Side-chain recognition between a minibinder and a Prevotella DUF3298 protein

The starting design was a helical minibinder of 84 residues that had no reliably predicted position on its target, a DUF3298 domain-containing protein from Prevotella. All structures and binding outcomes described here came from computation, and none was measured.

Target sequence: MTSSKTGAMLRNILKVNNVKELQPILRAGVESYFRSCEEDNGTHNVSSRVKEDMEGLFLEKGIIPLPKDEVYLSPKGVVFVYGQYEIGPYAIGMPTFTVPYSKIEKFLSPEAQRLAGIK

Starting design: SPSEEEIMEILYQQLRDDLDYIVRKFKELYPDPKSPENLAKLKRIFRSTTRKVLALYGFTEEDVEDSPYKKEIEEIVEEALKKL

The predicted pose of the binder on its target:
């Protein structure tokens, strides 16, 4: 939610009973973040290095959590931001990625769907 | 502007801090952290983390491989492993 006057009022933007349902989306997002980092760095064998990067995450029971802070809406989709140290060491930075609405709409609260122009 | 030696000292400290954090978190997440499987995983995490710390300062793994910095980095890694 870029510049929305109701940003602070959009708690619970995601409506998910079990974070395991989001794992394909969250994994793909973090992988996309790592791929961009490796490409920006000029890394050889980007795909192999991204696999190593994913192994470096610190996850309870192998599960990528929902971000500690709320996600937000943007023109391109739902933006996920993990803070420093939230899912790994300082060196991984603040994993950030945007999930297109078409891929995540069923996990949005009714209010978030309306604000995103889905319903 | 800082010399390359001064930059490397900052890099080494960042690496020490990250690896120490990793060891602490690893002990919290894995009940048997010294098992062969878990130790191999920790070493892979260390390798990925080292690469990322290098990247923060503009270095690749290849840059380090042929440099005098490799020995110091290996020593930092080994010291962190001892804290497991």
């Amino acid at each position: 939610m870029t510049s929305s006057k109701t940003g602070a009022m959009l708690r619970n933007i995601l409506k998910v009973n079990n974070v395991k349902e989001l794992q394909p989306i969250l994994r793909a997002g973090v992988e996309s973040y790592f791929r961009s980092c490796e490409e920006d760095n000029g890394t050889h064998n980007v795909s192999s290095r991204v696999k190593e990067d994913m192994e470096g995450l610190f996850l309870e029971k192998g599960i990528i959590p929902l971000p500690k802070d709320e996600v937000y809406l943007s023109p391109k989709g739902v933006v996920f931001v993990y803070g420093q140290y939230e899912i790994g060491p300082y060196a991984i930075g603040m994993p950030t990625f945007t999930v297109p609405y078409s891929k995540i709409e069923k996990f949005l609260s009714p209010e978030a769907q309306r604000l995103a122009g889905i319903k | 502007s800082p010399s390359e030696e001064e930059i490397m000292e900052i890099l080494y400290q960042q690496l020490r801090d990250d690896l120490d954090y990793i060891v602490r978190k690893f002990k919290e997440l894995y009940p048997d952290p010294k098992s062969p499987e878990n130790l191999a995983k920790l070493k892979r995490i260390f390798r990925s983390t080292t690469r990322k710390v290098l990247a923060l300062y503009g270095f690749t793994e290849e840059d380090v491989e042929d440099s005098p910095y490799k020995k110091e980095i290996e020593e930092i890694v080994e010291e962190a492993l001892k804290k497991l």

Each candidate was made by swapping residues in the running best, which at first was the starting design. Swaps always refer to the binder, and residues of the target are identified as such.

Candidate 1. Two swaps were made together, K to R at position 25 in the first helix and R to M at position 51 in the second. Since the starting design had no settled placement, neither old residue had an identifiable partner. Predicted binding was essentially unchanged. The candidate could not be placed with confidence either, so it revealed little about these positions, and the starting design remained the running best.

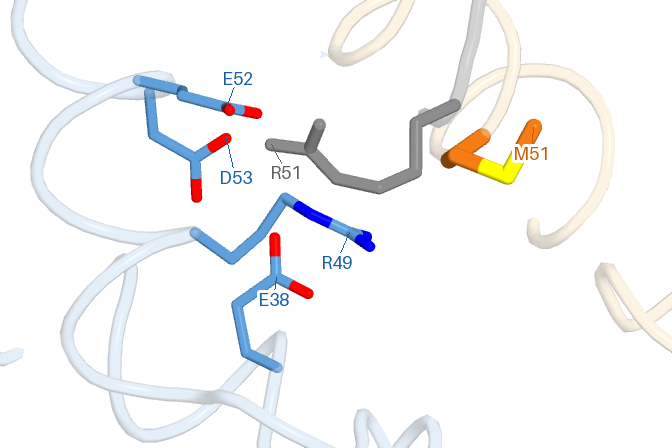
The swap of R to M at position 51, with the old side chain in gray, the new one in orange, and target residues E38, R49, E52 and D53 in blue. Here and below, any dashes link polar atoms that lie close in one sampled model; the discussion ignores those that don't recur across predictions.

Candidate 2. The swap was T to I at position 49 in the second helix, where the threonine likewise had no assignable contacts. It was computed to be strongly favorable. The binder now took up a defined position, with I49 resting against target P89. Both threonine and isoleucine branch close to the backbone, but isoleucine has an ethyl group in place of the hydroxyl. The larger nonpolar surface probably suited the proline ring and spared the cost of burying a polar group. This candidate became the running best.

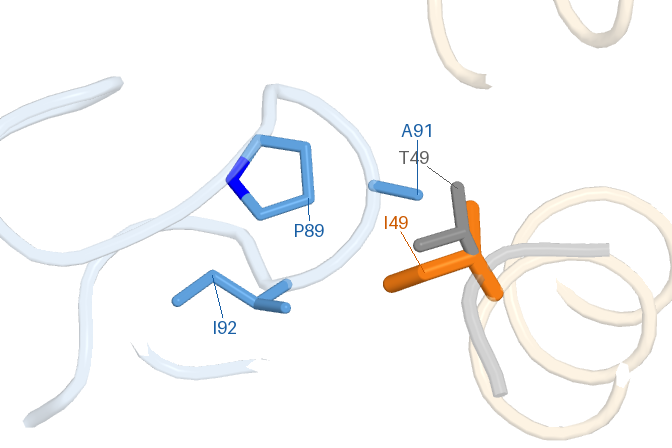
The swap of T to I at position 49, with target residues P89, A91 and I92.

Candidate 3. This candidate combined A to S at position 55 with L to F at position 56, both in the second helix. A55 had only grazed target N41, whereas L56 had lain against target Y90 and A91. Predicted binding was reduced. S55 still grazed target N41, but F56 found no lasting partner. Binder S48 also lost its contact with target E52, and binder R51 its salt bridges to target E38 and D53. The rigid ring may have fitted poorly where leucine had sat, although the effects of the swaps could not be separated. Neither was kept.

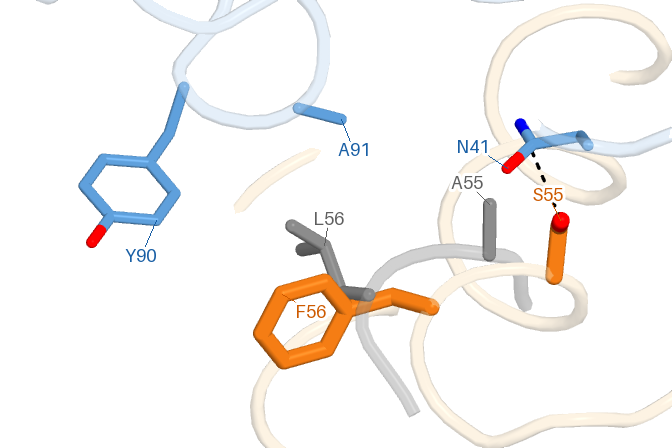
The swaps of A to S at position 55 and L to F at position 56, with target residues N41, Y90 and A91.

Candidate 4. The swap was R to K at position 51. The arginine had formed salt bridges with target E38, E52 and D53 while lying against target R49, despite their like charges. The change was predicted to be damaging and was not retained. K51 made no steady contact with the target. Elsewhere, binder Y21 met target G88, and binder K52 came close to the similarly charged target R49. Positive charge alone was apparently insufficient: the flat guanidinium group of arginine can engage several carboxylates and stack with another arginine, which lysine does less readily.

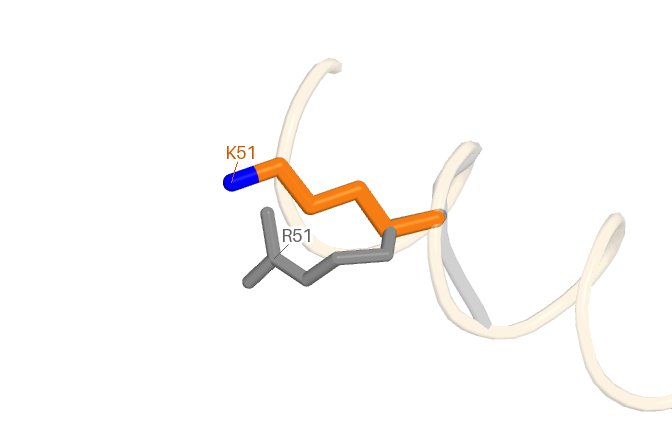
The swap of R to K at position 51, with the old binder laid onto the new pose and no target residue near enough to be drawn.

Candidate 5. In the second helix, R44 had formed a salt bridge with target E55. Swapping R to D at position 44 was computed to be strongly unfavorable, and the binder no longer had a dependable placement. The likely cause was charge reversal, which removed an attraction and set a carboxylate opposite an acidic stretch of the target. The running best kept its arginine.

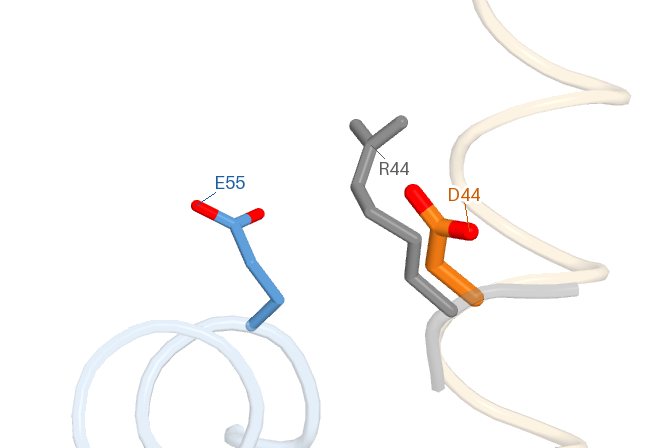
The swap of R to D at position 44, with target residue E55.

Candidate 6. Here V to L at position 53 in the second helix accompanied L to F at position 56. V53 had brushed target A91, and L56 had rested on target Y90 and A91. The pair was predicted to be damaging. L53 made fuller contact with target A91, which binder I49 now also reached, and binder K41 gained a salt bridge to target E55. However, F56 only skimmed target Y90, and binder R51 lost its bridge to target E52. The resemblance to candidate 3 cast suspicion on phenylalanine, though it was never tested alone. Both swaps were dropped.

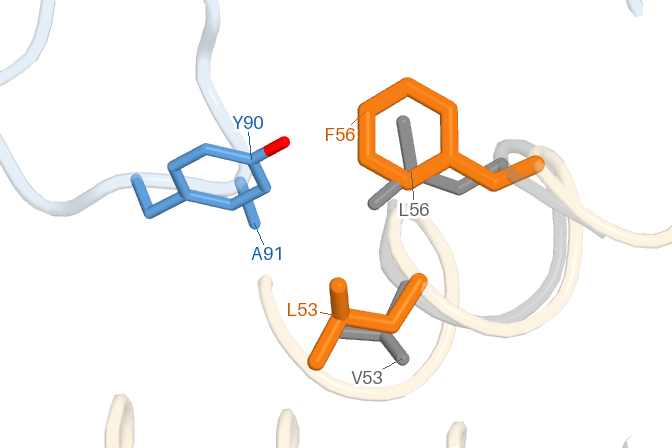
The swaps of V to L at position 53 and L to F at position 56, with target residues Y90 and A91.

Candidate 7. The swap was R to K at position 47 in the second helix, where the arginine had paired with target E52 while sitting near the positive charge of target R49. Predicted binding was reduced, and the running best stood. K47 held no persistent contact with the target. The shorter lysine probably could not maintain the salt bridge, and any relief from the nearby like charge seemed too small to compensate.

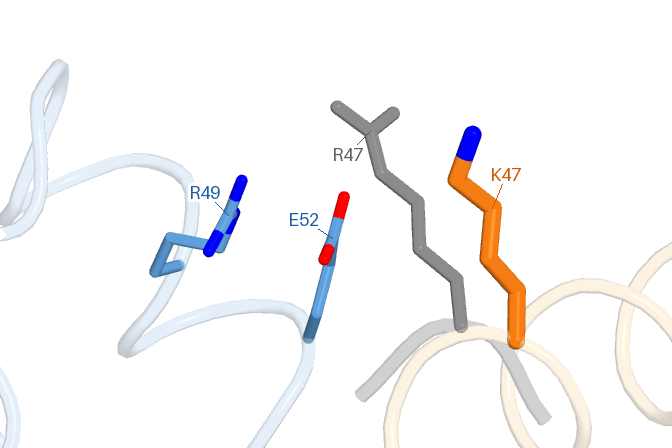
The swap of R to K at position 47, with target residues R49 and E52.

Candidate 8. In the first helix, I22 had nestled against the target loop residues F58 and P89. Its swap, I to W at position 22, was predicted to be severely damaging and was discarded. No well-defined complex remained. Although tryptophan is hydrophobic, its broad double ring was probably too large for the space that isoleucine had filled.

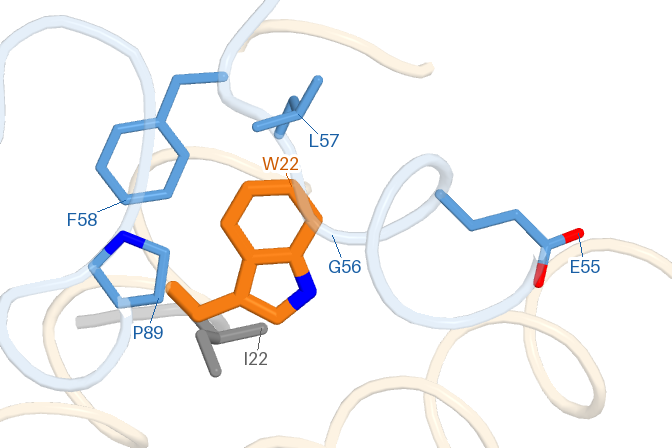
The swap of I to W at position 22, with target residues E55, G56, L57, F58 and P89.

Candidate 9. The swap was K to I at position 25, where the lysine had lain against target F58. Predicted binding was greatly reduced, and the binder's position became uncertain. Lysine can lay its flexible hydrocarbon stem across an aromatic ring while leaving its charge in water, and the shorter, branched isoleucine may have been unable to follow that path. Arginine had been tried here only in a design without a settled placement, so it offered no useful comparison. K25 was retained.

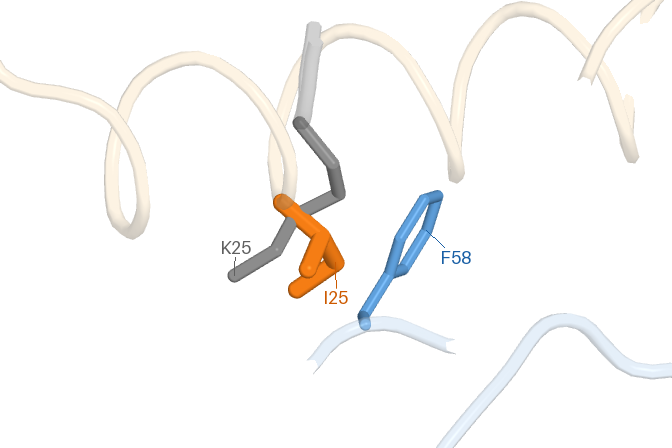
The swap of K to I at position 25, with target residue F58.

Candidate 10. This candidate carried D to F at position 18 in the first helix. The aspartate had contacted target P89 and Y90 and formed a hydrogen bond to the backbone of target A91. The swap was computed to be highly unfavorable, leaving no trustworthy arrangement of the two proteins. A carboxylate can accept hydrogen bonds from backbone amides even among nonpolar side chains. Phenylalanine cannot, and its bulk may also have crowded the site. The running best was unaltered.

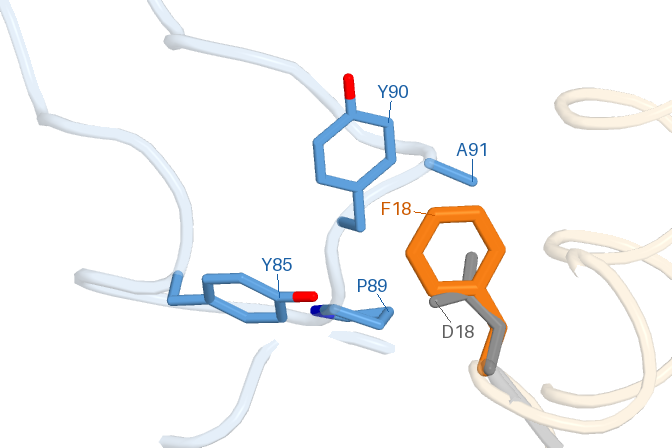
The swap of D to F at position 18, with the variant laid onto the earlier design's pose beside target residues Y85, P89, Y90 and A91.

Candidate 11. The swap was S to T at position 48 in the second helix, where serine had touched target E52 and hydrogen-bonded to target D53. It was predicted to be advantageous. T48 kept the contact with target E52 but lost the hydrogen bond. Binder Y21 now lay against target G88 and hydrogen-bonded to its backbone, while binder I45 exchanged contact with target G56 for target F58. The added methyl group may have nudged the binder into a better fit with the target loops. This candidate, carrying both I49 and T48, became the running best.

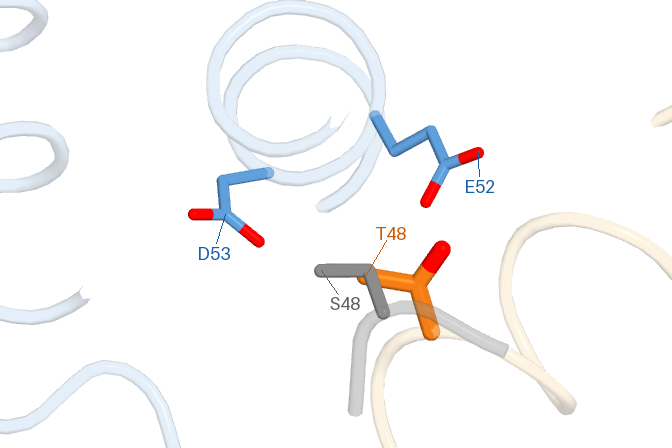
The swap of S to T at position 48, with target residues E52 and D53.

Candidate 12. The same site was changed again, T to R at position 48, replacing the threonine that rested on target E52. Predicted binding was sharply reduced. R48 preserved that contact and added a salt bridge to target E55, but binder I45 lost touch with that glutamate, and binder R51 lost its bridges to target E38 and D53. The long side chain appeared to form its own ion pair at its neighbors' expense. T48 stayed in the running best.

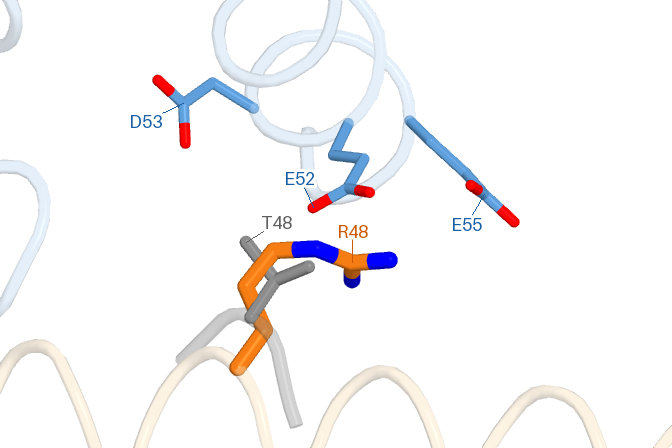
The swap of T to R at position 48, with target residues E52, D53 and E55.

Candidate 13. The swaps were I to Y at position 22 in the first helix and K to Q at position 52 in the second. I22 had contacted target F58 and P89. K52 had lain against target F34, D53 and I92 and formed salt bridges with target E38 and D53. The combination was computed to be strongly unfavorable and was set aside. Y22 reached only target F58, while Q52 hydrogen-bonded to target D53 and touched target I92. Binder Y21 lost its hold on target G88 and P89, although binder D18 gained a hydrogen bond to target Y85 and binder V53 closed on target A91. Aromatic bulk at position 22 and lost charge at position 52 could each have contributed.

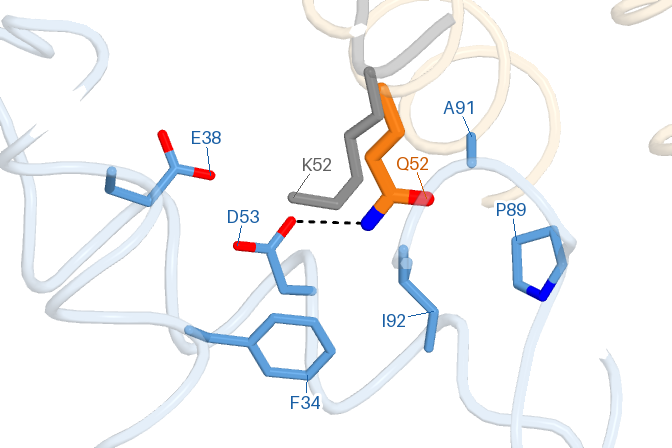
The swap of K to Q at position 52, with target residues F34, E38, D53, P89, A91 and I92.

Candidate 14. Both swaps lay in the first helix, I to L at position 10 and L to Q at position 29. I10 had made no sustained contact, and L29 had leaned on target F58. Predicted binding was improved. L10 also lacked a steady partner, and Q29 only brushed target F58 and L59. Binder T48 lost contact with target E52, binder R51 its bridge to target E38, and binder K52 its contact with target F34. These contacts did not explain the gain, and neither swap could be credited alone. Both entered the running best.

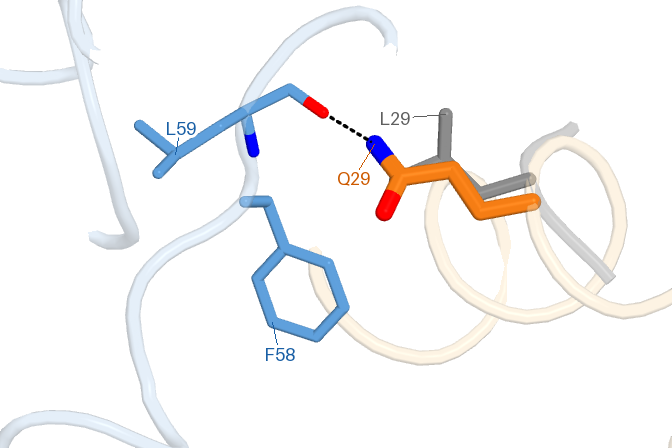
The swap of L to Q at position 29, with target residues F58 and L59.

Candidate 15. The swap was V to A at position 53, where valine had made glancing contact with target A91. It was predicted to be tolerated, with no clear gain or loss. A53 touched the same residue just as lightly, while binder R51 regained its bridge to target E38 and binder K52 its contact with target F34. Valine's extra methyl groups seemed to contribute little. The running best continued with V53.

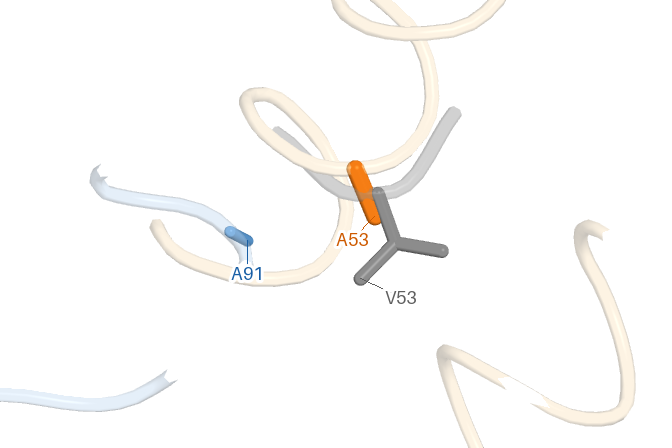
The swap of V to A at position 53, with target residue A91.

Candidate 16. The swap was R to E at position 44, replacing the arginine paired with target E55. It was computed to be unfavorable and was not adopted. E44 had no stable partner on the target. As with aspartate, lost attraction and added repulsion were the likely causes. The milder penalty may have reflected glutamate's greater freedom to turn away, though the running best had also changed since candidate 5.

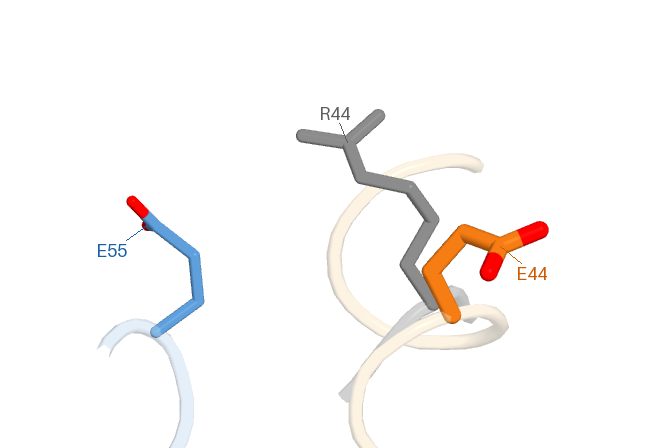
The swap of R to E at position 44, with target residue E55.

The best design overall was candidate 14, which carried I to L at position 10, L to Q at position 29, S to T at position 48 and T to I at position 49. Its predicted binding was greatly improved over the start, and its interface was modelled with confidence.

Final design: SPSEEEIMELLYQQLRDDLDYIVRKFKEQYPDPKSPENLAKLKRIFRTITRKVLALYGFTEEDVEDSPYKKEIEEIVEEALKKL

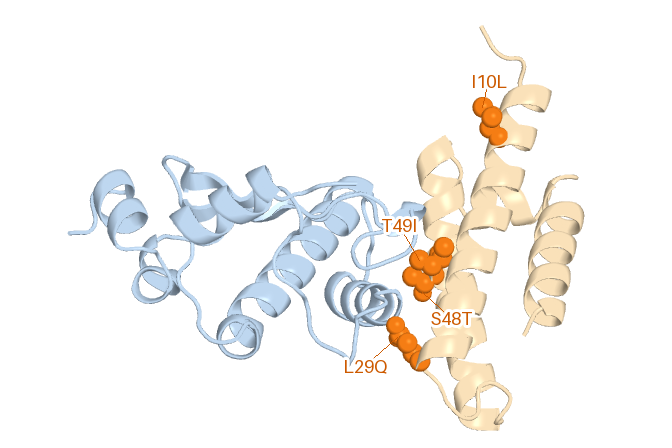
The whole final complex, with the target in pale blue, the binder in pale orange, and side chains that differ from the start as orange spheres.

The predictions favored a binder that met the target's nonpolar surface with moderately sized aliphatic side chains: I49 on target P89, I22 on target F58 and P89, I45 on target F58 and E55, and L56 on target Y90 and A91. Polar residues completed this patch. Binder D18 hydrogen-bonded to the backbone of target Y90 and A91, and binder Y21 to that of target G88, while binder Q14 lay against target Y90 and binder K25 against target F58.

Opposite the target's acidic helices, the predictions favored long, positive side chains, with R44 paired to target E55, R51 to target E52, and K52 to target E38 and D53. Arginine was preferred to lysine at binder positions 47 and 51, and threonine to serine at 48. The predictions weighed against an acidic residue at 44, arginine at 48, isoleucine at 25, phenylalanine at 18 and tryptophan at 22. Tyrosine at 22, glutamine at 52 and phenylalanine at 56 also looked worth avoiding, although each was seen only alongside another swap.